How does a small protein grip a surface that is part grease and part charge? The site in question, on the copper chaperone PCu(A)C from Burkholderiales, combines methionine-rich strands with loops bearing arginines and prolines. A binder has to cover the nonpolar patches while finding partners for nearby charges and backbone groups.

Target sequence: MPLRFILAFLLAVTAPLHARDYQAGKLHLEQPTARPTRPGQPAAAAYVTIENRGNAPDRLIGASTAVAGKTEIHTMTMEGGVMKMREAGEIMIAPGTTVVMQPGDGYHIMLLGLKKPLKTGEQFPLTLHFEKAGKVKVAVEVSDKIGGGPPRGHQGGGHPQAQ

Starting minibinder, 90 residues: MNKEKALELLRDIRNNSQFEYEGIRMSADDENFFVDAAELVVESGKPAELLDELAEEIVAKSDDMTEEEVISIYMLADKIRYRLEKAMEQ

Modelled complex:
């Protein structure tokens, strides 16, 4: 096989079938990730960044995955010096805003009754259910590094009108 | 210094925060034990995932934890680990 043919084949195999960006109507989803778990750990959390590029609100109202018996939408808030984690039920994504999920504060998707450990380098499917955008299936990457910041696009050069 | 910022965060958690999962507050002894372990990780330069191993060991050695208490142990370890990792990156 010519080397150029092998390289093109490898690039095609690694192309964005595993991309971390997803689109559901006017919603843009980024970096669905979960941290690896210990053997016998009964629960884990998944995190995703959700940008609403539309003019109307949407809601994340549910999620499901085969790796867990149940999923819940949870939030963590600071109330009177107490870090409180509880089920939120849903997440409102106001128009033009971004919801960033990360382990520190705010929202996360709790995976309860894990059927197997989550191991670094693995991926698992997670279906997100939005009230308006509907169901979106994403591949959650199991990684020690949780993606969770706003997207940081960088446009090169000083050519804003470049083709 | 990233290390100093991480230690400052841990002092804030110890002095000013308690952890509660679904209405069940973690005991001060358990929370302080995790904060002490996290300080040792920061001072020794050891990997922060040792906190996850500690959570596993606490759960394995307890005979009377509810499912919510088991979940809260793992989730506290994950929150502290994440905050440490973020503080050490800055």
């Amino acid at each position: 096989m010519p080397l150029r043919f092998i390289l093109a084949f490898l690039l095609a195999v690694t192309a964005p079938l595993h991309a971390r960006d997803y689109q559901a109507g006017k919603l843009h989803l980024e970096q669905p990730t979960a941290r690896p778990t210990r053997p016998g750990q009964p629960a884990a959390a998944a995190y995703v960044t959700i940008e609403n590029r539309g003019n109307a609100p949407d809601r994340l109202i549910g999620a499901s995955t085969a790796v867990a018996g149940k999923t819940e939408i949870h939030t963590m808030t600071m109330e009177g010096g107490v870090m409180k984690m509880r089920e939120a039920g849903e997440i409102m994504i106001a128009p033009g805003t971004t919801v960033v999920m990360q382990p520190g504060d705010g929202y996360h998707i709790m995976l309860l009754g894990l059927k197997k450990p989550l191991k670094t380098g693995e991926q698992f499917p997670l279906t997100l259910h939005f009230e308006k955008a509907g169901k979106v299936k994403v591949a959650v990457e199991v990684s020690d590094k949780i993606g969770g910041g706003p997207p940081r696009g960088h446009q090169g050069g000083g050519h804003p009108q470049a083709q | 210094m990233n290390k100093e910022k991480a230690l400052e965060l841990l002092r804030d958690i110890r002095n000013n925060s308690q952890f509660e999962y679904e209405g069940i507050r973690m005991s001060a002894d358990d929370e302080n034990f995790f904060v002490d372990a996290a300080e040792l990780v920061v001072e020794s330069g050891k990997p922060a995932e040792l906190l996850d191993e500690l959570a596993e060991e606490i759960v394995a050695k307890s005979d009377d934890m509810t499912e919510e208490e088991v979940i809260s142990i793992y989730m506290l370890a994950d929150k502290i680990r994440y905050r440490l990792e973020k503080a050490m990156e800055q």

Nothing here is measured: every structure is computed, and every effect on binding is a judgment drawn from the modelled interface. The binder starts with its strand paired to the target strand around M83 and M85, and its fourth helix lying across neighbouring strands and loops. Each variant is made from, and compared with, the working design, the best so far. All changes are in the binder, and target residues are marked as such.

Can Y74L+R83M out-bind the starting design? Both positions are on the fourth helix, where Y74 rests against target R38, Q41 and P42, and R83 forms a salt bridge with target D105. No, it is predicted to fall short, and it has no reliable binding pose. Losing the broad ring, the charge pair or both could be responsible.

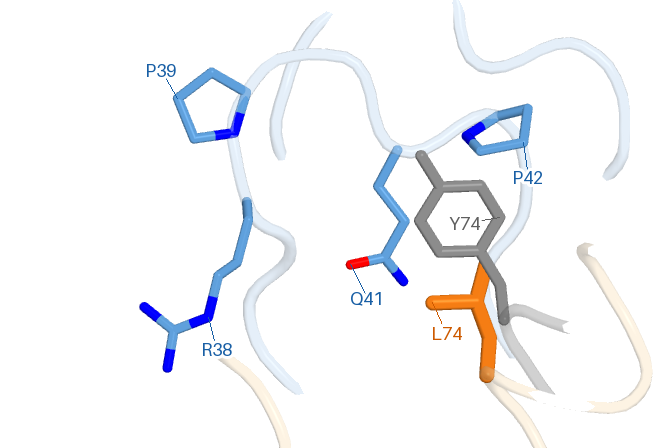
Y74L beside target R38, P39, Q41 and P42, with the old side chain gray, the new one orange and target residues blue. Only one of the repeated predictions is pictured each time, with dashes for its possible hydrogen bonds; the text goes by what most predictions agree on, which may be fewer bonds.

Does Q18A+Y82W leave affinity intact? Strand residue Q18 makes backbone hydrogen bonds to target G81 and M83, while helical Y82 lies on target Q102, P103 and G104 and hydrogen-bonds to that glutamine. No, predicted affinity actually increases, and this becomes the working design. A18 keeps the backbone bonds and touches target V82. W82 gives up the hydrogen bond but also reaches target R35, so its larger ring may cover this loop better, though either change could contribute.

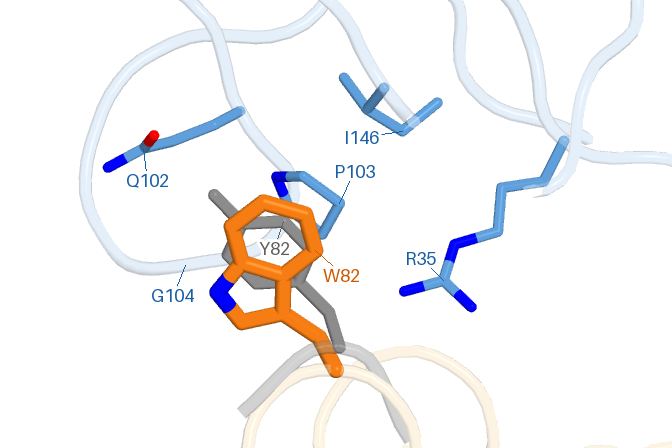
Y82W with target R35, Q102, P103, G104 and I146.

What is the expected affinity change for E20M+V70A+D78T? E20 pairs its backbone with target M83 and M85 and leans on target K84. On the fourth helix, V70 touches target P42, and D78 forms a salt bridge with target R35 and a hydrogen bond with target Y47. A large decrease, with no dependable pose. Removing acids beside positive target residues is a plausible cause, but so is shrinking the valine.

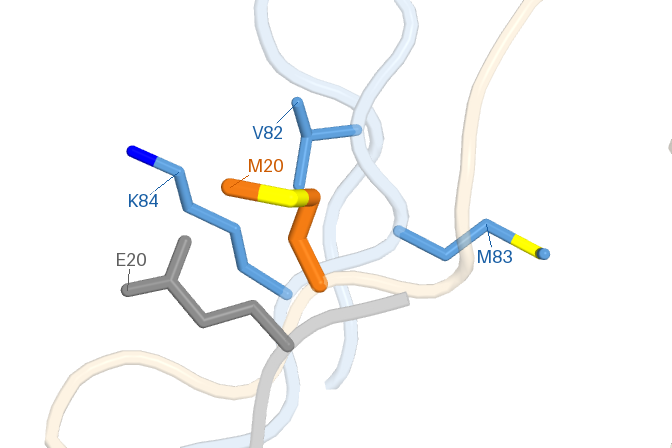
E20M near target V82, M83 and K84, with the variant laid onto the earlier pose.

Can E22M+D52S out-bind the working design? E22, just past the strand, hydrogen-bonds to target H74 and the backbone of target E87, but sits close to the negative charges of target E72 and E87. D52, on the third helix, touches target R38. Yes, in the prediction it can, and both changes are kept. M22 retains a backbone bond to target M85 and lies against target R86 and E87, while S52 still meets target R38. Relief of charge repulsion is a likely explanation.

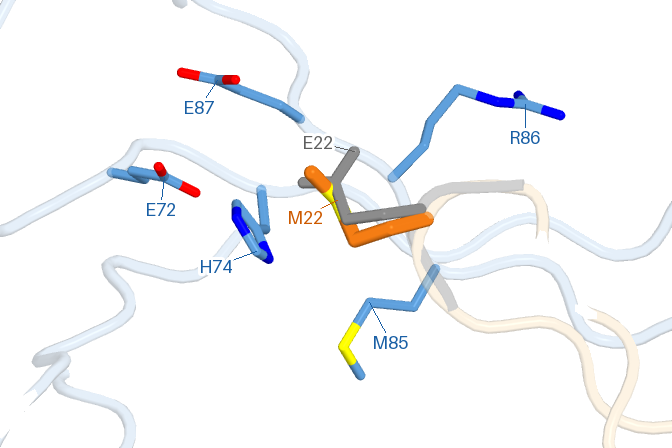
E22M among target E72, H74, M85, R86 and E87.

Does F19H+Y21F leave affinity intact? On the strand, F19 contacts target M76 and M83, and Y21 contacts target H74 and M85. No, modelled affinity drops. F21 holds its neighbours and adds target M110, but H19 only grazes target M83. The more polar histidine probably suits these methionines poorly, although the lost tyrosine hydroxyl cannot be ruled out.

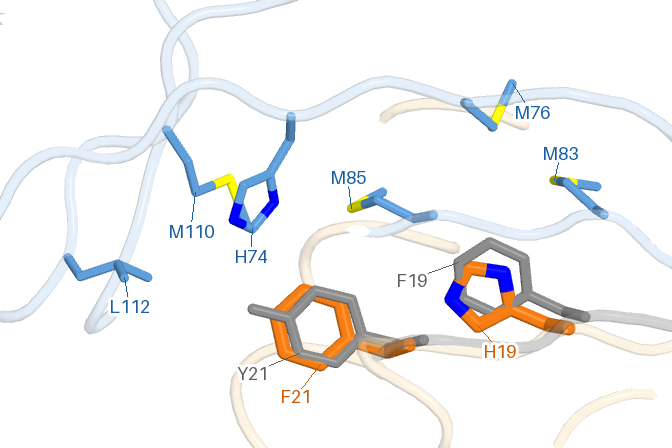
Y21F and F19H with target H74, M76, M83, M85 and M110.

What is the expected affinity change for M22E+W82Y? M22 lies against target R86 and E87, and W82 against target Q102, P103 and I146. A decrease. Both restored residues regain their hydrogen bonds, but E22 again sits near target E72 and E87. Those bonds apparently do not make up for the repulsion, the smaller ring or both.

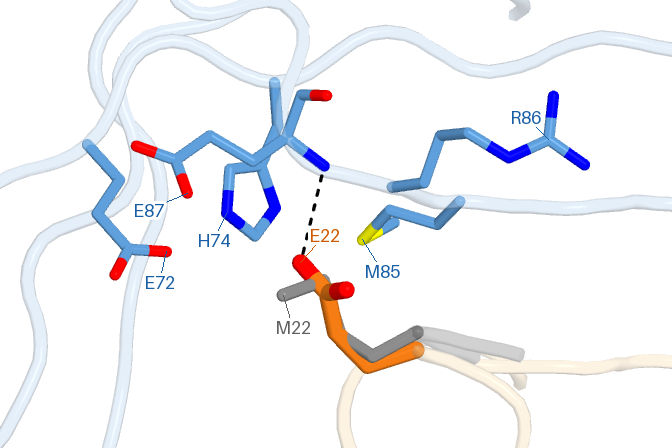
M22E beside target E72, H74, M85, R86 and E87.

Can E20G+K79I+W82M out-bind the working design? E20 pairs with the target strand, K79 on the fourth helix touches target M76 and forms a salt bridge with target D105, and W82 covers the loop at target P103. No, it is predicted to fall far short, with no trustworthy pose. Glycine may loosen the strand and methionine lacks a flat ring, but the effects cannot be separated.

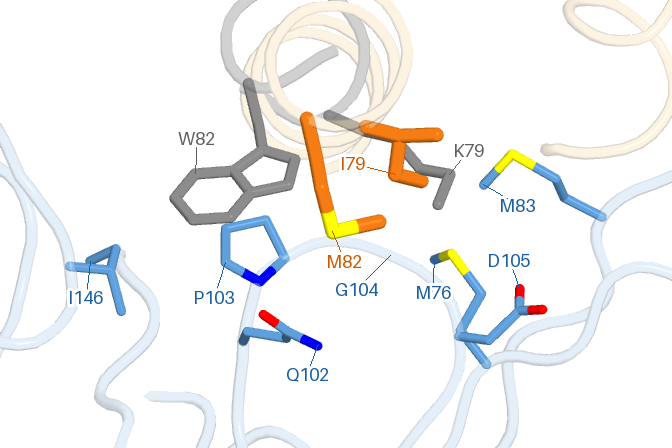
K79I and W82M near target M76, Q102, P103, G104 and D105.

Does N16S+D78A leave affinity intact? N16, on the first helix, only brushes target G81, whereas D78 forms a salt bridge with target R35. No, predicted affinity drops sharply and the pose becomes uncertain. Since N16 contributes so little contact, the missing carboxylate is the likelier cause.

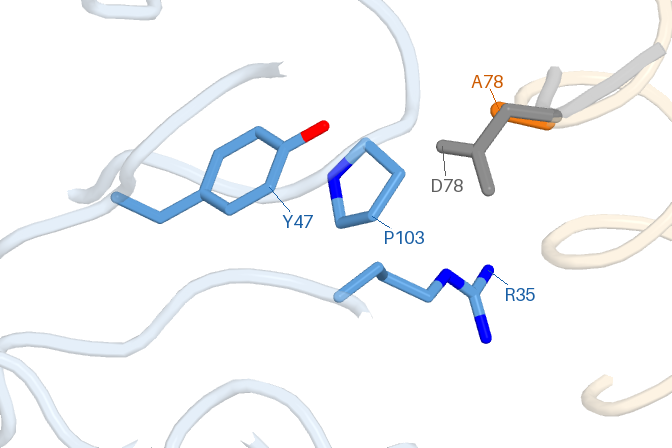
D78A near target R35, Y47 and P103, with the variant laid onto the earlier pose.

What is the expected affinity change for F19V, which replaces the ring touching target M76 and M83? A decrease. V19 still meets target M83 but no longer reaches target M76, and binder R25 loses its contact with target V82. Valine suits a strand, yet seems too short here. As with histidine, the replacement covers the methionines less well than phenylalanine.

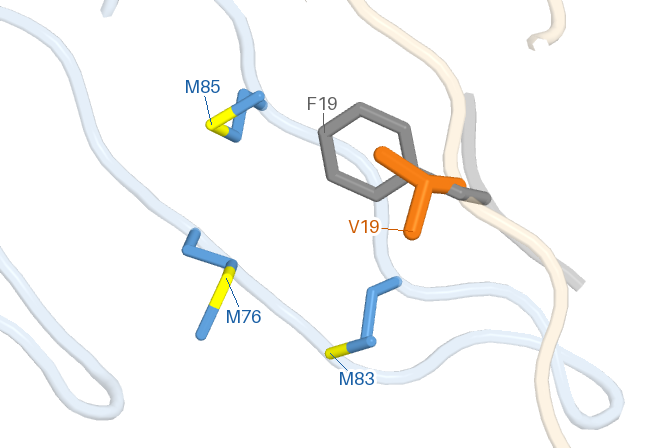
F19V with target M76, M83 and M85.

Can E20P+E56I out-bind the working design? E20 makes backbone bonds to target M83 and M85, and E56, on the third helix, forms a salt bridge with target R38. No, it is predicted to fall far short, and no convincing pose emerges. Proline has no backbone NH to offer a neighbouring strand, and isoleucine cannot balance an arginine's charge. Either could do the damage.

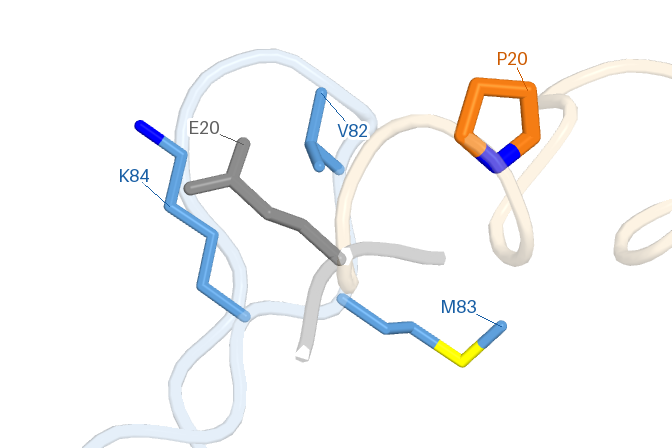
E20P near target V82, M83 and K84, with the variant laid onto the earlier pose.

Does E31D+K79R leave affinity intact? E31, on the second helix, has no persistent target contact, while K79 meets target M76 and D105. No, computed affinity drops. D31 stays clear of the target, R79 trades the lysine's partners for target M83, and D78 fits less closely against target R35. The bulky charged group may sit poorly among the methionines.

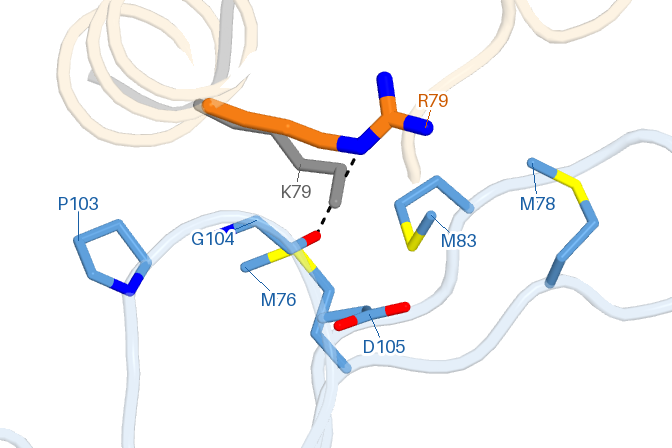
K79R with target M76, M78, M83, P103 and D105.

What is the expected affinity change for E85S, at a fourth-helix position that forms a salt bridge with target R35? A decrease. S85 makes no lasting contact with the target. Serine is short and uncharged, so this lone change suggests that the salt bridge is useful even with D78 serving the same arginine.

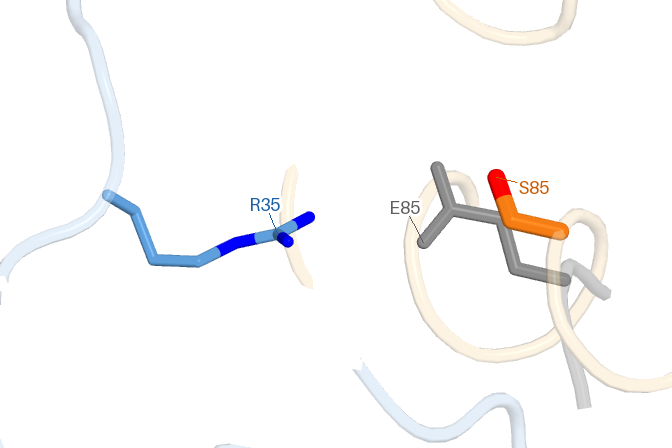
E85S beside target R35.

Can V35L out-bind the working design? V35 belongs to the second helix and has no regular contact with the target. Yes, it is predicted to, and the change is carried forward. L35 also stays off the target, though binder S17 now touches target M83. The contacts offer little explanation; leucine may steady the helix or adjust the binder's internal packing.

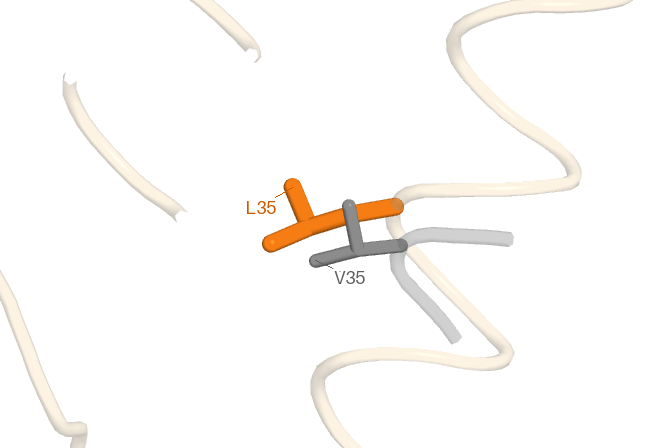
V35L, with no target residue close enough to be drawn.

Does S17Q+K79V leave affinity intact? Loop residue S17 touches target M83. K79 now runs along target M76, M85, P103 and G104, hydrogen-bonding to the proline's backbone. No, predicted affinity actually increases, giving a new working design. Q17 reaches target M78, V79 keeps only target M76, and D78 gains a hydrogen bond to target R35 involving backbone. A compact nonpolar residue may suit position 79 better than a long charged one, but Q17 could equally deserve credit. Isoleucine's earlier poor showing came with other changes, so it settles nothing.

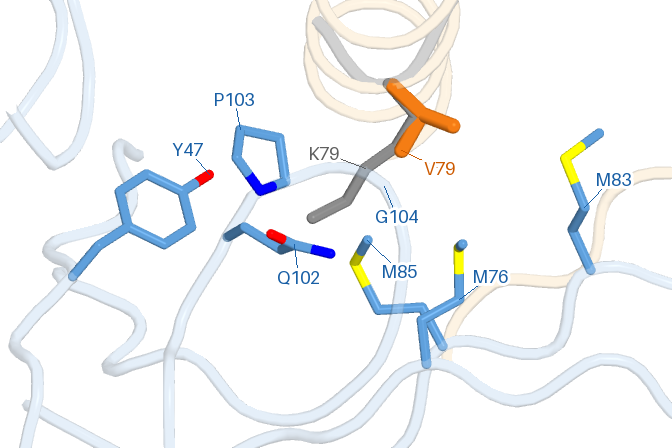
K79V among target Y47, M76, M83, M85 and P103.

What is the expected affinity change for A18Q+D78H+R83K? A18 makes backbone bonds to target G81 and M83, D78 holds target R35, and binder R83 now rests on target M83. A large decrease, and the binder adopts a different pose. Q18 and K83 have no stable contacts, and H78 lands against target H74. Losing the acid at 78 is again a reasonable suspect, though it is not tested alone.

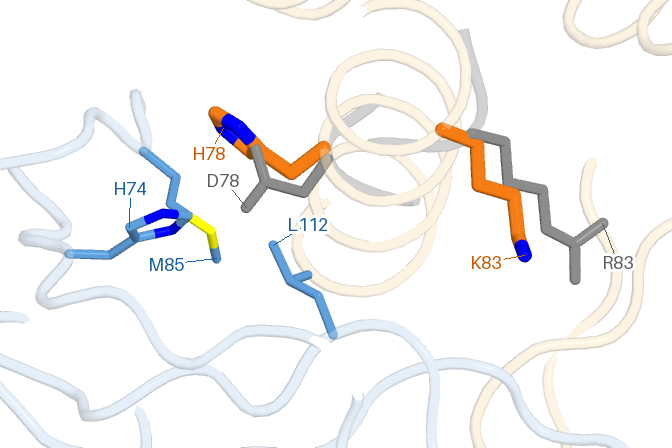
D78H and R83K near target H74, M85 and L112, with the old binder laid onto the new pose.

Can A18Q+K61R out-bind the working design? A18 pairs with target G81 and M83, and K61, on the third helix, makes no consistent target contact. No, the prediction is roughly a tie, so the working design stands. Q18 preserves the backbone bonds and R61 remains away from the target. Position 18 seems to act mainly through its backbone, which points to W82 as the source of the earlier Q18A+Y82W gain.

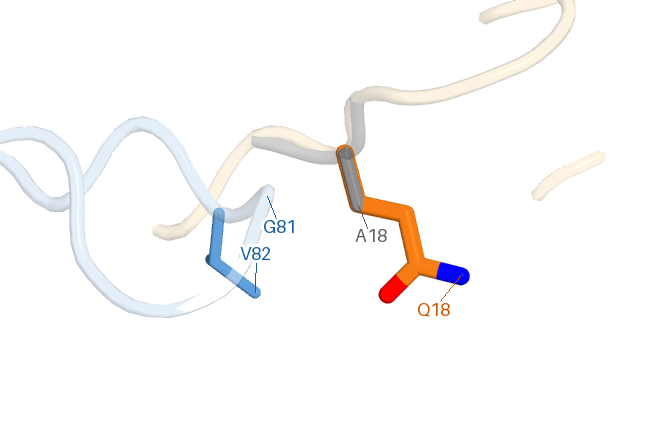
A18Q beside target G81 and V82.

Does W82K leave affinity intact? The tryptophan spans target Q102, P103 and G104. No, modelled affinity drops steeply. K82 touches only target P103, and D78 loses its backbone-mediated bond to target R35. A thin, flexible chain probably cannot replace a broad ring on this loop, and its positive charge may be unwelcome near that arginine.

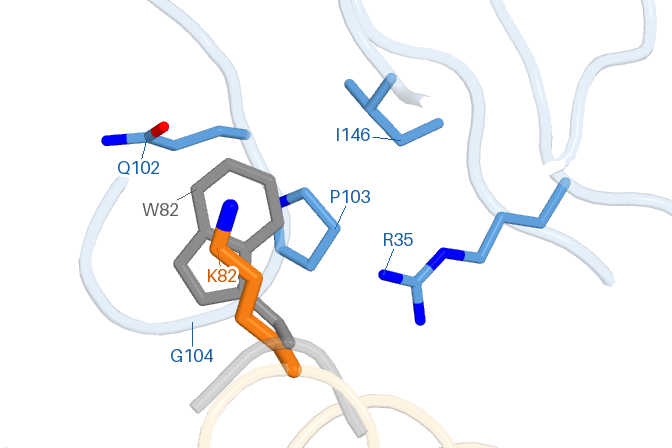
W82K with target R35, Q102, P103, G104 and I146.

What is the expected affinity change for E31Y+E68K+D78E? Neither E31 nor E68, on the fourth helix, keeps contact with the target, while D78 is paired with target R35. An increase, and all three changes are adopted. Y31 reaches target M83, K68 stays off the interface, and E78 lies against target R35 with the salt bridge preserved. The gain may come from the new ring or the longer acid. Of the replacements at 78, only this one keeps the charge, and only this one avoids a large predicted loss.

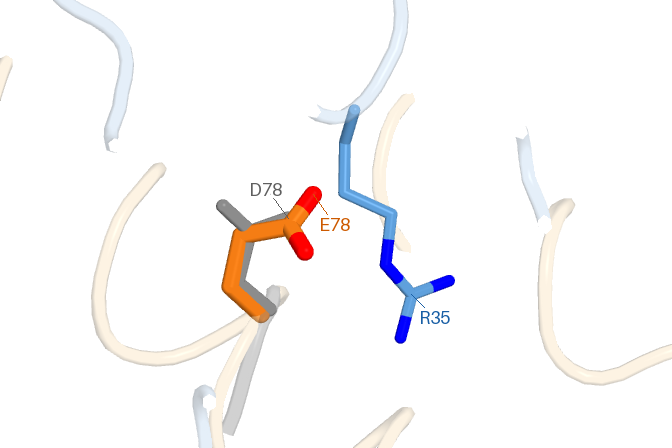
D78E beside target R35.

That variant is the best overall, with a confidently modelled interface and predicted binding far better than at the start.

Final sequence: MNKEKALELLRDIRNNQAFEYMGIRMSADDYNFFLDAAELVVESGKPAELLSELAEEIVAKSDDMTEKEVISIYMLAEVIRWRLEKAMEQ

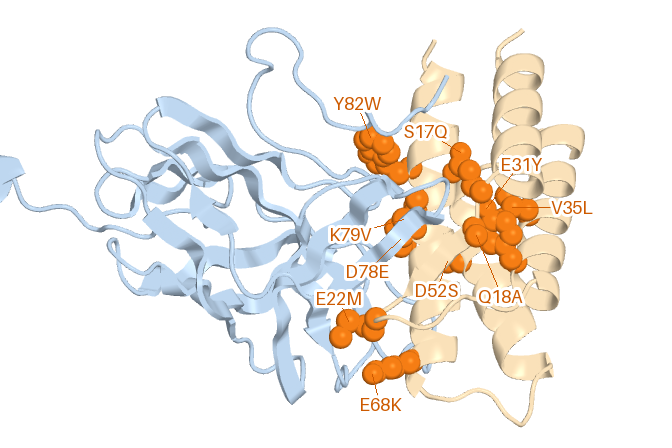
The final complex, with the target pale blue, the binder pale orange and side chains that differ from the start as orange spheres.

What, then, does this target want? The predictions favor a binder strand, residues 18 to 22, whose backbone pairs with target G81, M83 and M85. They favor nonpolar cover for the target's methionines from F19, Y21, M75 and V79, perhaps helped by Y31, and a neutral residue at 22 beside the target's glutamates. They favor a broad aromatic at 82, tryptophan most of all, over target Q102 to G104, and acids at 78 and 85 for target R35. Keeping E20, E56 and Y74 also looks prudent, although these are only altered together with other positions.

The clearest things to avoid, because single changes show predicted losses, are shrinking F19 to valine, putting lysine at 82 and removing the acid at 85. Combined changes also argue against an uncharged residue at 78, arginine at 79, and glycine or proline in the middle of the pairing strand.